Mutating a nanobody against ribosomal protein bS6

The target was bS6, a small ribosomal subunit protein from the Microgenomates group of bacteria. The site lay across the face of its β-sheet and took in a neighbouring loop.

Target sequence: MIILQLQKMSYNLTLVLKSTLNTEDRKKISQKVKSNFDKAKITQSDWGQKALAYPIKREASGVFINMDIETEERLKSDFEKTLNSDSNILRHLLIRTN

Starting nanobody sequence: QVQLVESGGGLAKPGGSLRLSCVATGTDSIINIMGWYRQAPGKDRELVAEITSSGSTKYADSVKGRFTISRDDAKNAVYLQMSDLKSEDTAVYYCNILPIILTPYGLRAAPYWGQGTRVTVSS

Folding the sequences together gives this model.
């Protein structure tokens, strides 16, 4: 009854990173994105580097990362703005999955 | 163009088993989420099971413990193993996939649906 305020939310996040990033920098970006969530279960799938059908910010390829996110907290209202402000993140897509 | 080929439906008795298969062709995109929905006559389409590219699964409460979803990314295929079938499982089952597509306007999730395969469970 009082516990109803602790509902779990599920998200799926796709990131496209600059392909010029080395493995260490890719990991740092992934960890920075994950740090926006307190007590979330996050499962990452690396989809690899792919040529882009359309260049993004003059990049002809990108590194695709997908995350399944389960969290008890609402996303911060500026979360997607934070992603958009990172020049190493060419694009993102956030989907609510529940 | 993306095409979904569903198979494995048919008639079963209560307590029986069926295995549904769905193979996606015509896309180079990574398929983010794959799943099965069903629609019984006179009812809304409902989620049965889904599986993400990382292997995370969700099931409708009514099928938990009886149905198992799996995927084979080499074949772009998704499967539904249905066990301990009940008359309430009678429905048309639809394959659903969610490729991530880059457009000039950004990333989009573009759902595609199969034509459906009928499952009938009757004594």
């Amino acid at each position: 009854m009082i516990i109803l305020q602790l509902q779990k939310m599920s998200y799926n996040l796709t990131l496209v990173l600059k392909s010029t990033l080395n493995t260490e920098d890719r990991k740092k970006i992934s960890q920075k994105v994950k740090s926006n969530f307190d007590k979330a279960k996050i499962t990452q799938s690396d989809w690899g580097q792919k040529a882009l059908a359309y260049p993004i910010k003059r990049e002809a390829s990108g590194v695709f990362i997908n995350m399944d996110i389960e969290t008890e907290e609402r996303l911060k209202s500026d979360f997607e703005k934070t992603l958009n402000s990172d020049s190493n993140i060419l694009r993102h897509l956030l989907i609510r999955t529940n | 163009q993306v095409q979904l080929v569903e198979s494995g439906g048919g008639l079963a008795k209560p307590g029986g088993s069926l295995r549904l298969s769905c193979v996606a062709t015509g896309t180079d995109s990574i398929i983010n989420i794959m799943g099965w929905y069903r629609q019984a006559p006179g009812k809304d389409r409902e989620l049965v099971a889904e599986i993400t590219s990382s292997g995370s699964t969700k099931y409708a409460d009514s099928v938990k413990g009886r149905f198992t979803i799996s995927r084979d990314d080499a074949k772009n295929a998704v499967y539904l193993q249905m066990s301990d079938l009940k008359s309430e499982d009678t429905a048309v089952y639809y394959c659903n996939i969610l490729p991530i597509i880059l457009t000039p306007y950004g990333l989009r999730a573009a759902p595609y649906w199969g034509q459906g395969t009928r499952v009938t469970v009757s004594s």

Numbering runs sequentially along each chain rather than following an antibody scheme, and residues are the nanobody's unless marked as the target's. At the start, CDR1 lay against target W47, CDR2 hydrogen-bonded to target D68, and CDR3 reached from the sheet to the loop around target Y54.

All structures and binding effects described here were inferred by computation, not observed. Each step mutated the template, meaning the best design so far, and its mutations were carried forward only where stated.

Step 1. N32V produced essentially unaltered predicted binding. In CDR1, N32 had hydrogen-bonded to target N12 and N66 and leaned on target W47, whereas valine, with no polar group, only rested against target N12. Nearby, S53 switched its hydrogen bond from target W47 to N66, and S56 and K58 lost theirs. The asparagine's bonds appeared dispensable, perhaps because polar groups must give up bonds to water to form them.

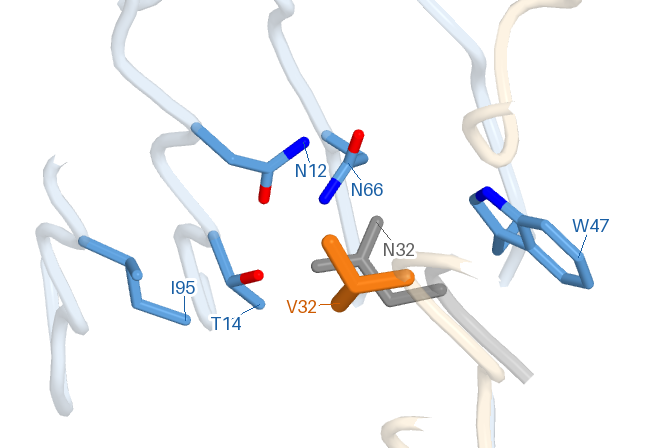
N32V near target N12, W47 and N66, with the old side chain in gray, the new one in orange and target residues in blue. Dashes in these pictures mark polar contacts in a single prediction; some don't hold up in repeat predictions, and the text doesn't count them.

Step 2. L98Y placed the design far below the template in predicted binding. L98, in CDR3, had only grazed target I95. The variant could not be positioned reliably on the target, so there were no new contacts to interpret. A broad, rigid ring may have been too much for the space.

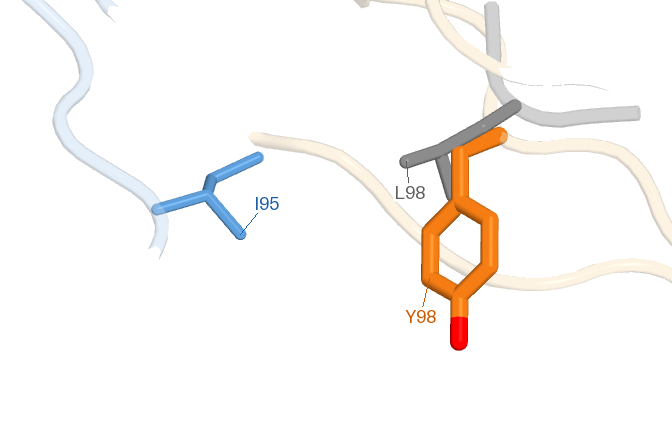
L98Y beside target I95.

Step 3. With S54Y+P104K, predicted affinity fell steeply. S54 in CDR2 had sat against target T43 and hydrogen-bonded to target D68, while P104 in CDR3 had rested on target Y54. No dependable binding arrangement emerged. Either crowding at 54 or loss of the stiffening proline could have been responsible.

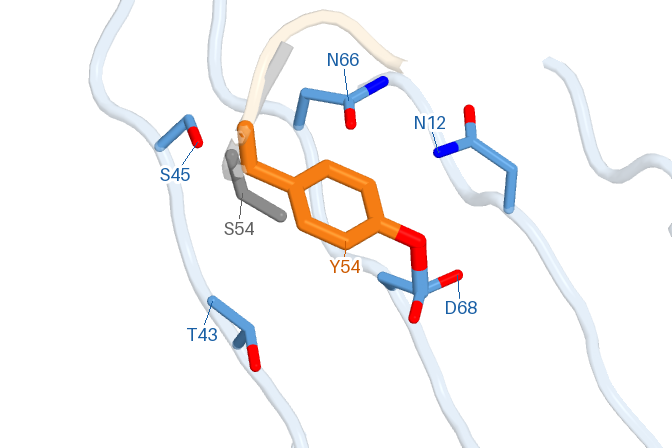
S54Y among target T43, S45, N66 and D68.

Step 4. S54K alone produced much weaker predicted binding, again without a trustworthy model of the complex. Lysine might have seemed a natural partner for the acidic target D68, but it is far longer than serine. The position probably suited a short side chain that could bond at close range.

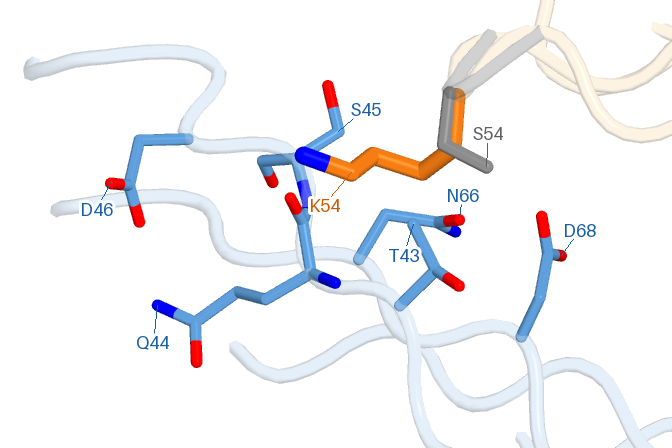
S54K, with the variant laid onto the earlier design's pose, near target T43, S45 and D68.

Step 5. N32M scored about level with the template in the predictions. Methionine traded the hydrogen bonds to target N12 and N66, and the contact with target W47, for packing against target N12 and I95. Surrounding contacts shifted both ways: I30 reached target F64, for example, while I100 left target W47. As with valine, a nonpolar residue was tolerated but brought no benefit.

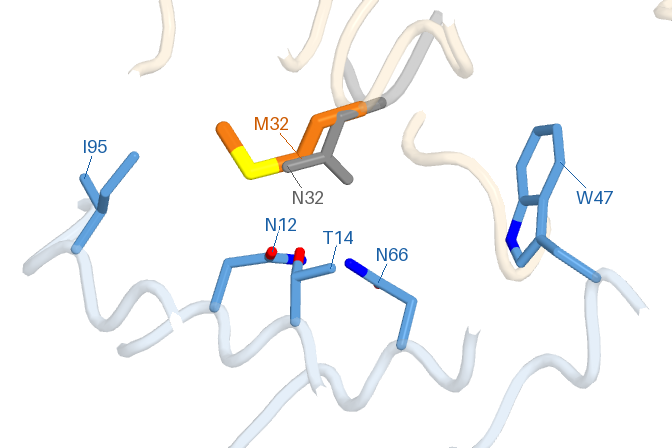
N32M near target N12, W47, N66 and I95.

Step 6. With S53F+L102E, predicted affinity rose sharply, and this design became the template. In CDR2, F53 gave up serine's hydrogen bond to target W47 but lay against both target W47 and S45, offering a broad aromatic surface. In CDR3, L102 had touched target L52 and I56. Glutamate kept the first contact, added target A53 and hydrogen-bonded to its backbone, which leucine's side chain cannot do. Both changes made chemical sense, but their shares of the gain could not be separated.

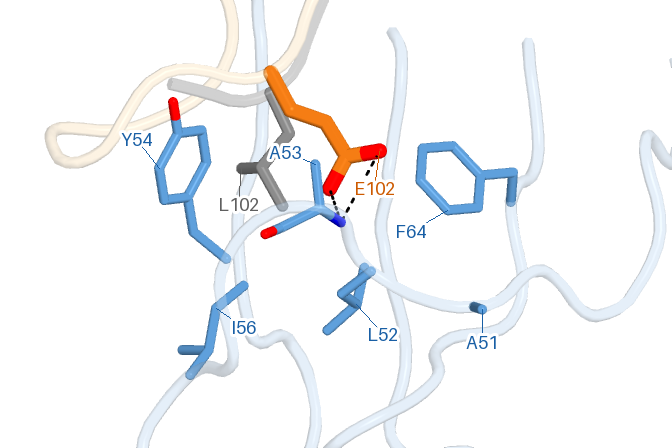
L102E beside target L52, A53, Y54 and I56.

Step 7. T52V+E102D+T103L+Y105N produced much weaker predicted binding. Valine lacked the hydroxyl with which T52 had bonded to target D68. The shorter D102 kept the backbone bond to target A53 and formed a salt bridge with target R91, but no longer packed against target L52 and A53. Position 103 went from brushing target Y54 to bonding with target R91 through its backbone, as P104 and G106 now also did, while 105 stayed peripheral. The new polar contacts evidently did not offset the losses, though no one mutation could be blamed.

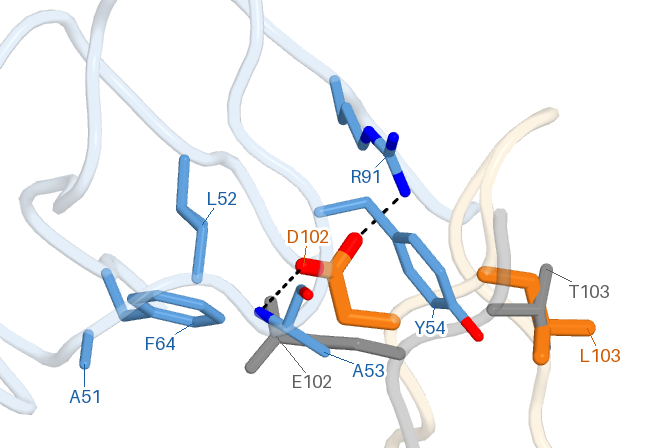
E102D and T103L near target L52, A53, Y54 and R91.

Step 8. F53S+P99V+E102L+P111D ranked below the template in predicted binding. Positions 53 and 102 regained their starting residues and contacts, giving up the ring against target S45 and the bond to target A53. Positions 99 and 111 had no lasting target contact before or after. The result supported the pair from step 6, although removing two prolines could also have loosened CDR3.

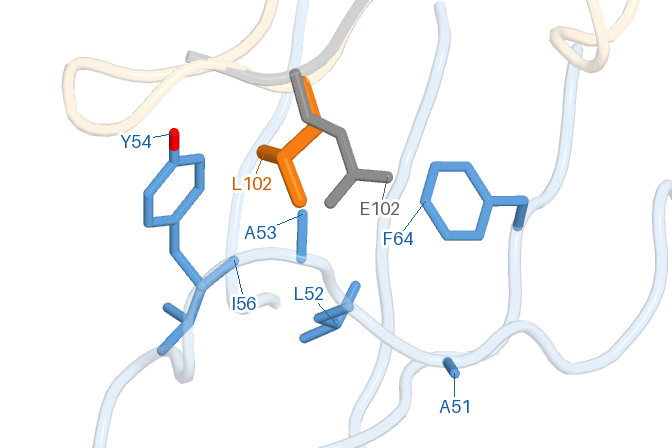
E102L beside target L52, A53 and I56.

Step 9. With I33L+S54Q, predicted affinity fell. Position 33 in CDR1 lost its faint contact with target T97. Q54 touched more than serine had, spreading over target T43, S45 and D68 and bonding to the side chain and backbone of target N66. However, the bond to target D68 disappeared, and N32 came off target W47. This fitted a preference for a small residue at 54, though I33L may have contributed.

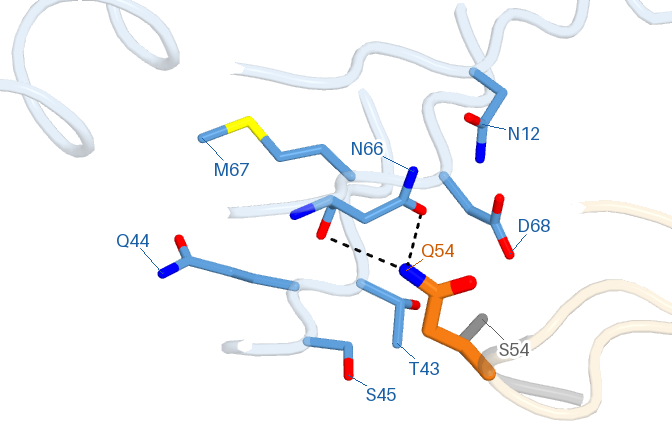
S54Q among target T43, S45, N66 and D68.

Step 10. L107F produced much weaker predicted binding. L107, in CDR3, had nestled among target T14, V16, R91 and L93. The ring reached target F64 but left T14. Although I100 and A109 picked up contacts, F53 lost target S45, S54 lost target T43 and E102 lost target L52. Losses so widely spread suggested that the larger side chain had nudged the whole nanobody out of its fit.

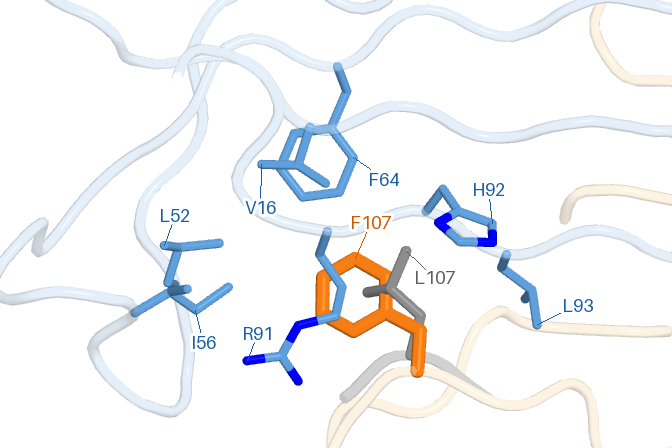
L107F among target V16, F64, R91 and L93.

Step 11. E50K scored above the template in the predictions and was carried forward. E50, in CDR2, had scarcely reached target T97. Lysine hydrogen-bonded to that residue's backbone, taking over from K58, and L107 regained a contact with target H92. Lysine can donate a hydrogen bond to a backbone carbonyl, which a charged glutamate cannot. Since the bond had only changed hands, removing a negative charge from this region may also have helped.

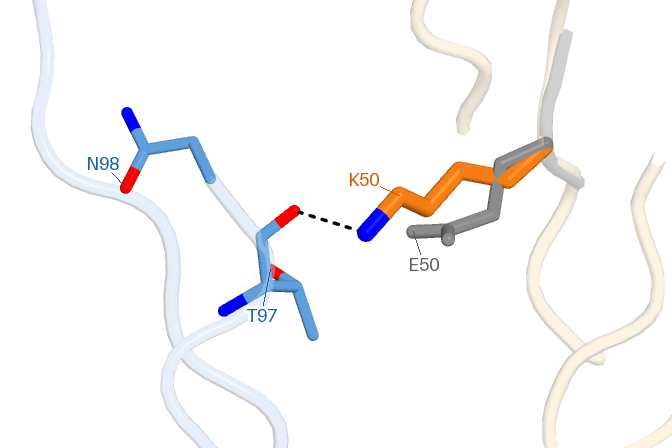
E50K near target T97 and N98.

Step 12. With P104G+G106H, predicted affinity fell. P104 had lain against target Y54, which glycine only skimmed, and H106 lost even the glancing contact that G106 had with target R91. A new bond from E102 to the backbone of target Y54 did not compensate. Proline rings pack well on aromatic ones, and both proline and glycine help shape turns, so either mutation could have been costly.

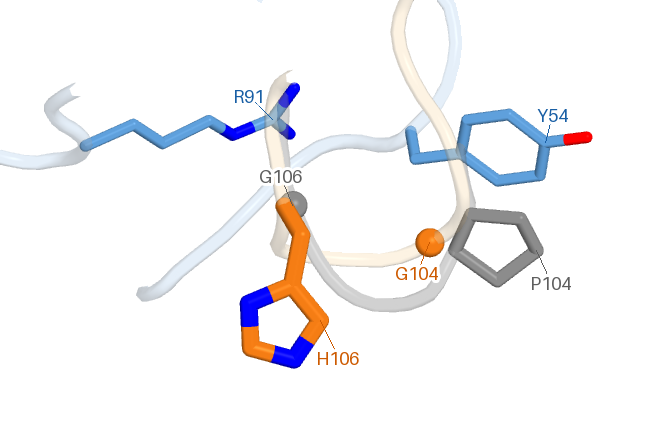
P104G and G106H near target Y54 and R91.

Step 13. I33L+S54E+L98K+L107K produced much weaker predicted binding, with no reliable placement on the target. The old contacts suggested several hazards. S54E put an acid next to target D68, L98K put a charge by the nonpolar target I95, and L107K put another among target V16, L93 and the positive R91. I33 had been only lightly in touch with target T97. The individual effects remained unknown.

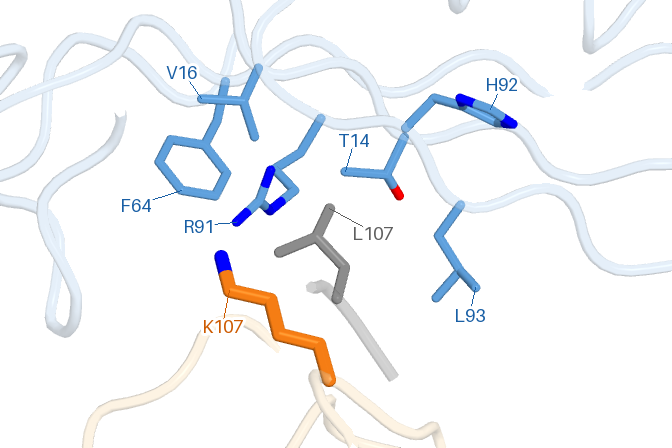
L107K, with the variant laid onto the earlier design's pose, among target V16, R91 and L93.

Step 14. D28S+A109P came out about level with the template in predicted binding. Position 28 in CDR1 stayed clear of the target. In CDR3, A109 had brushed target L93 and I95, and proline settled against target L93. K50 and I100 also gained packing, on target T97 and T14 respectively, but these additions made no evident difference.

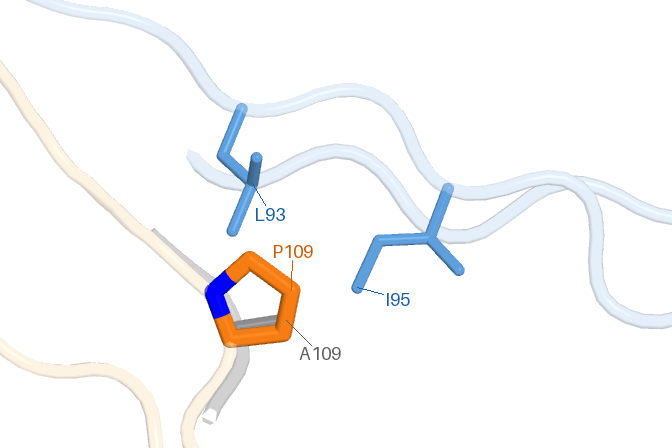
A109P beside target L93 and I95.

Step 15. With T52F+L98M+P99L+Y105E, predicted affinity rose, and all four mutations entered the template. F52 surrendered the hydrogen bond to target D68 but lay across both target D68 and T97. M98 packed against target I95, which leucine had only grazed, so a slender, flexible chain perhaps fitted where tyrosine had not. L99 stayed off the target, E105 remained at the fringe of target R91, and the backbone of P104 bonded to that arginine. Better packing was a plausible explanation, but no mutation was tested alone.

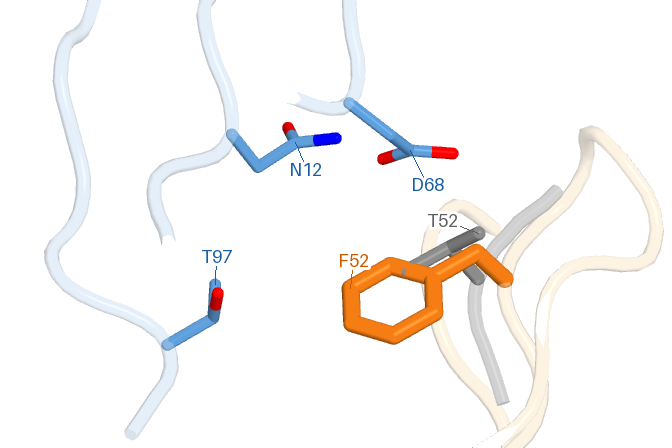
T52F near target N12, D68 and T97.

Step 16. A109W produced weaker predicted binding. Tryptophan covered target N12, L93 and I95, far more than alanine had, and I100 gained target T14. Meanwhile M98 lost target I95 and L107 lost target V16. The large ring seemed to make its contacts by displacing well-seated neighbours.

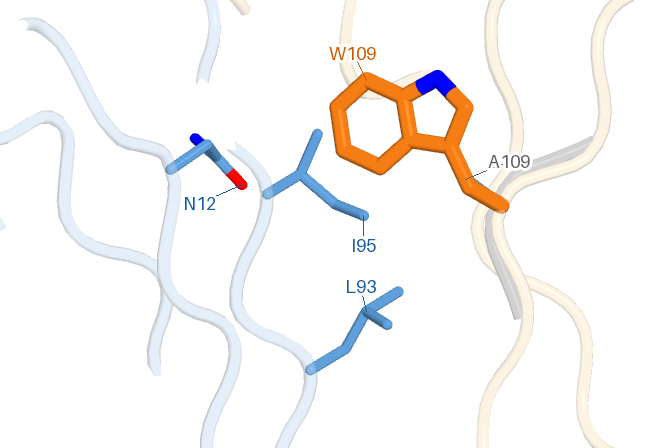
A109W among target N12, L93 and I95.

Step 17. L107I scored about level with the template in the predictions and was not kept. Isoleucine touched the same target residues as leucine (T14, V16, R91, H92 and L93), though I100 slipped off target L93. Set beside L107F, this suggested that size mattered more here than the exact branching.

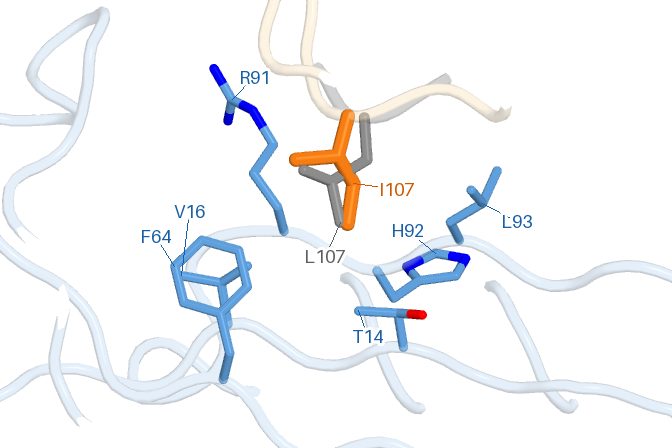
L107I among target T14, V16, R91, H92 and L93.

The best design was the one from step 15, carrying E50K+T52F+S53F+L98M+P99L+L102E+Y105E. It was predicted to bind far better than the start, with a confidently modelled interface in which K58 bonded to target S10 and formed a salt bridge with target E70.

Final nanobody sequence: QVQLVESGGGLAKPGGSLRLSCVATGTDSIINIMGWYRQAPGKDRELVAKIFFSGSTKYADSVKGRFTISRDDAKNAVYLQMSDLKSEDTAVYYCNIMLIIETPEGLRAAPYWGQGTRVTVSS

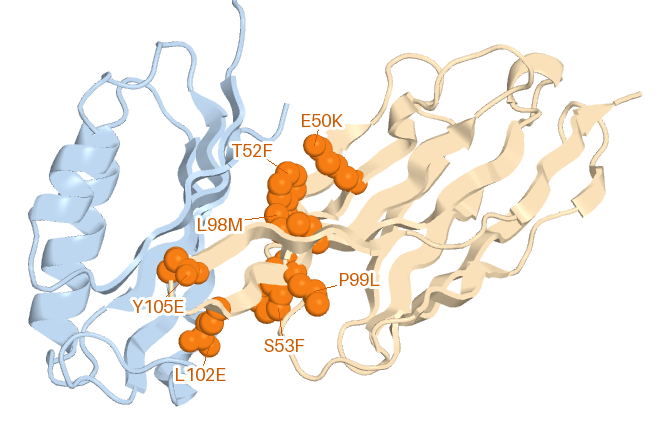
The final complex, with the target in pale blue, the nanobody in pale orange and side chains that differ from the start as orange spheres.

For this target, the predictions favored closely fitted packing with a few well-placed hydrogen bonds. In CDR3, that meant leucine or isoleucine at 107 in the patch around target V16 and L93, and proline at 104 against target Y54. In CDR2, it meant a small serine at 54 bonding to target D68, and lysine at 50 reaching the backbone of target T97. Other favored residues were supported only in combination: phenylalanine at 53 on target W47, glutamate at 102 on the backbone of target A53, phenylalanine at 52 across target D68 and T97, and methionine at 98 against target I95. Position 32 accepted polar or nonpolar residues.

The predictions argued against aromatic rings at 98, 107 and 109, longer side chains at 54 and, less certainly, charges against the sheet's nonpolar patch. Extra contacts were no guarantee of better predicted binding, especially when they came at a neighbour's expense.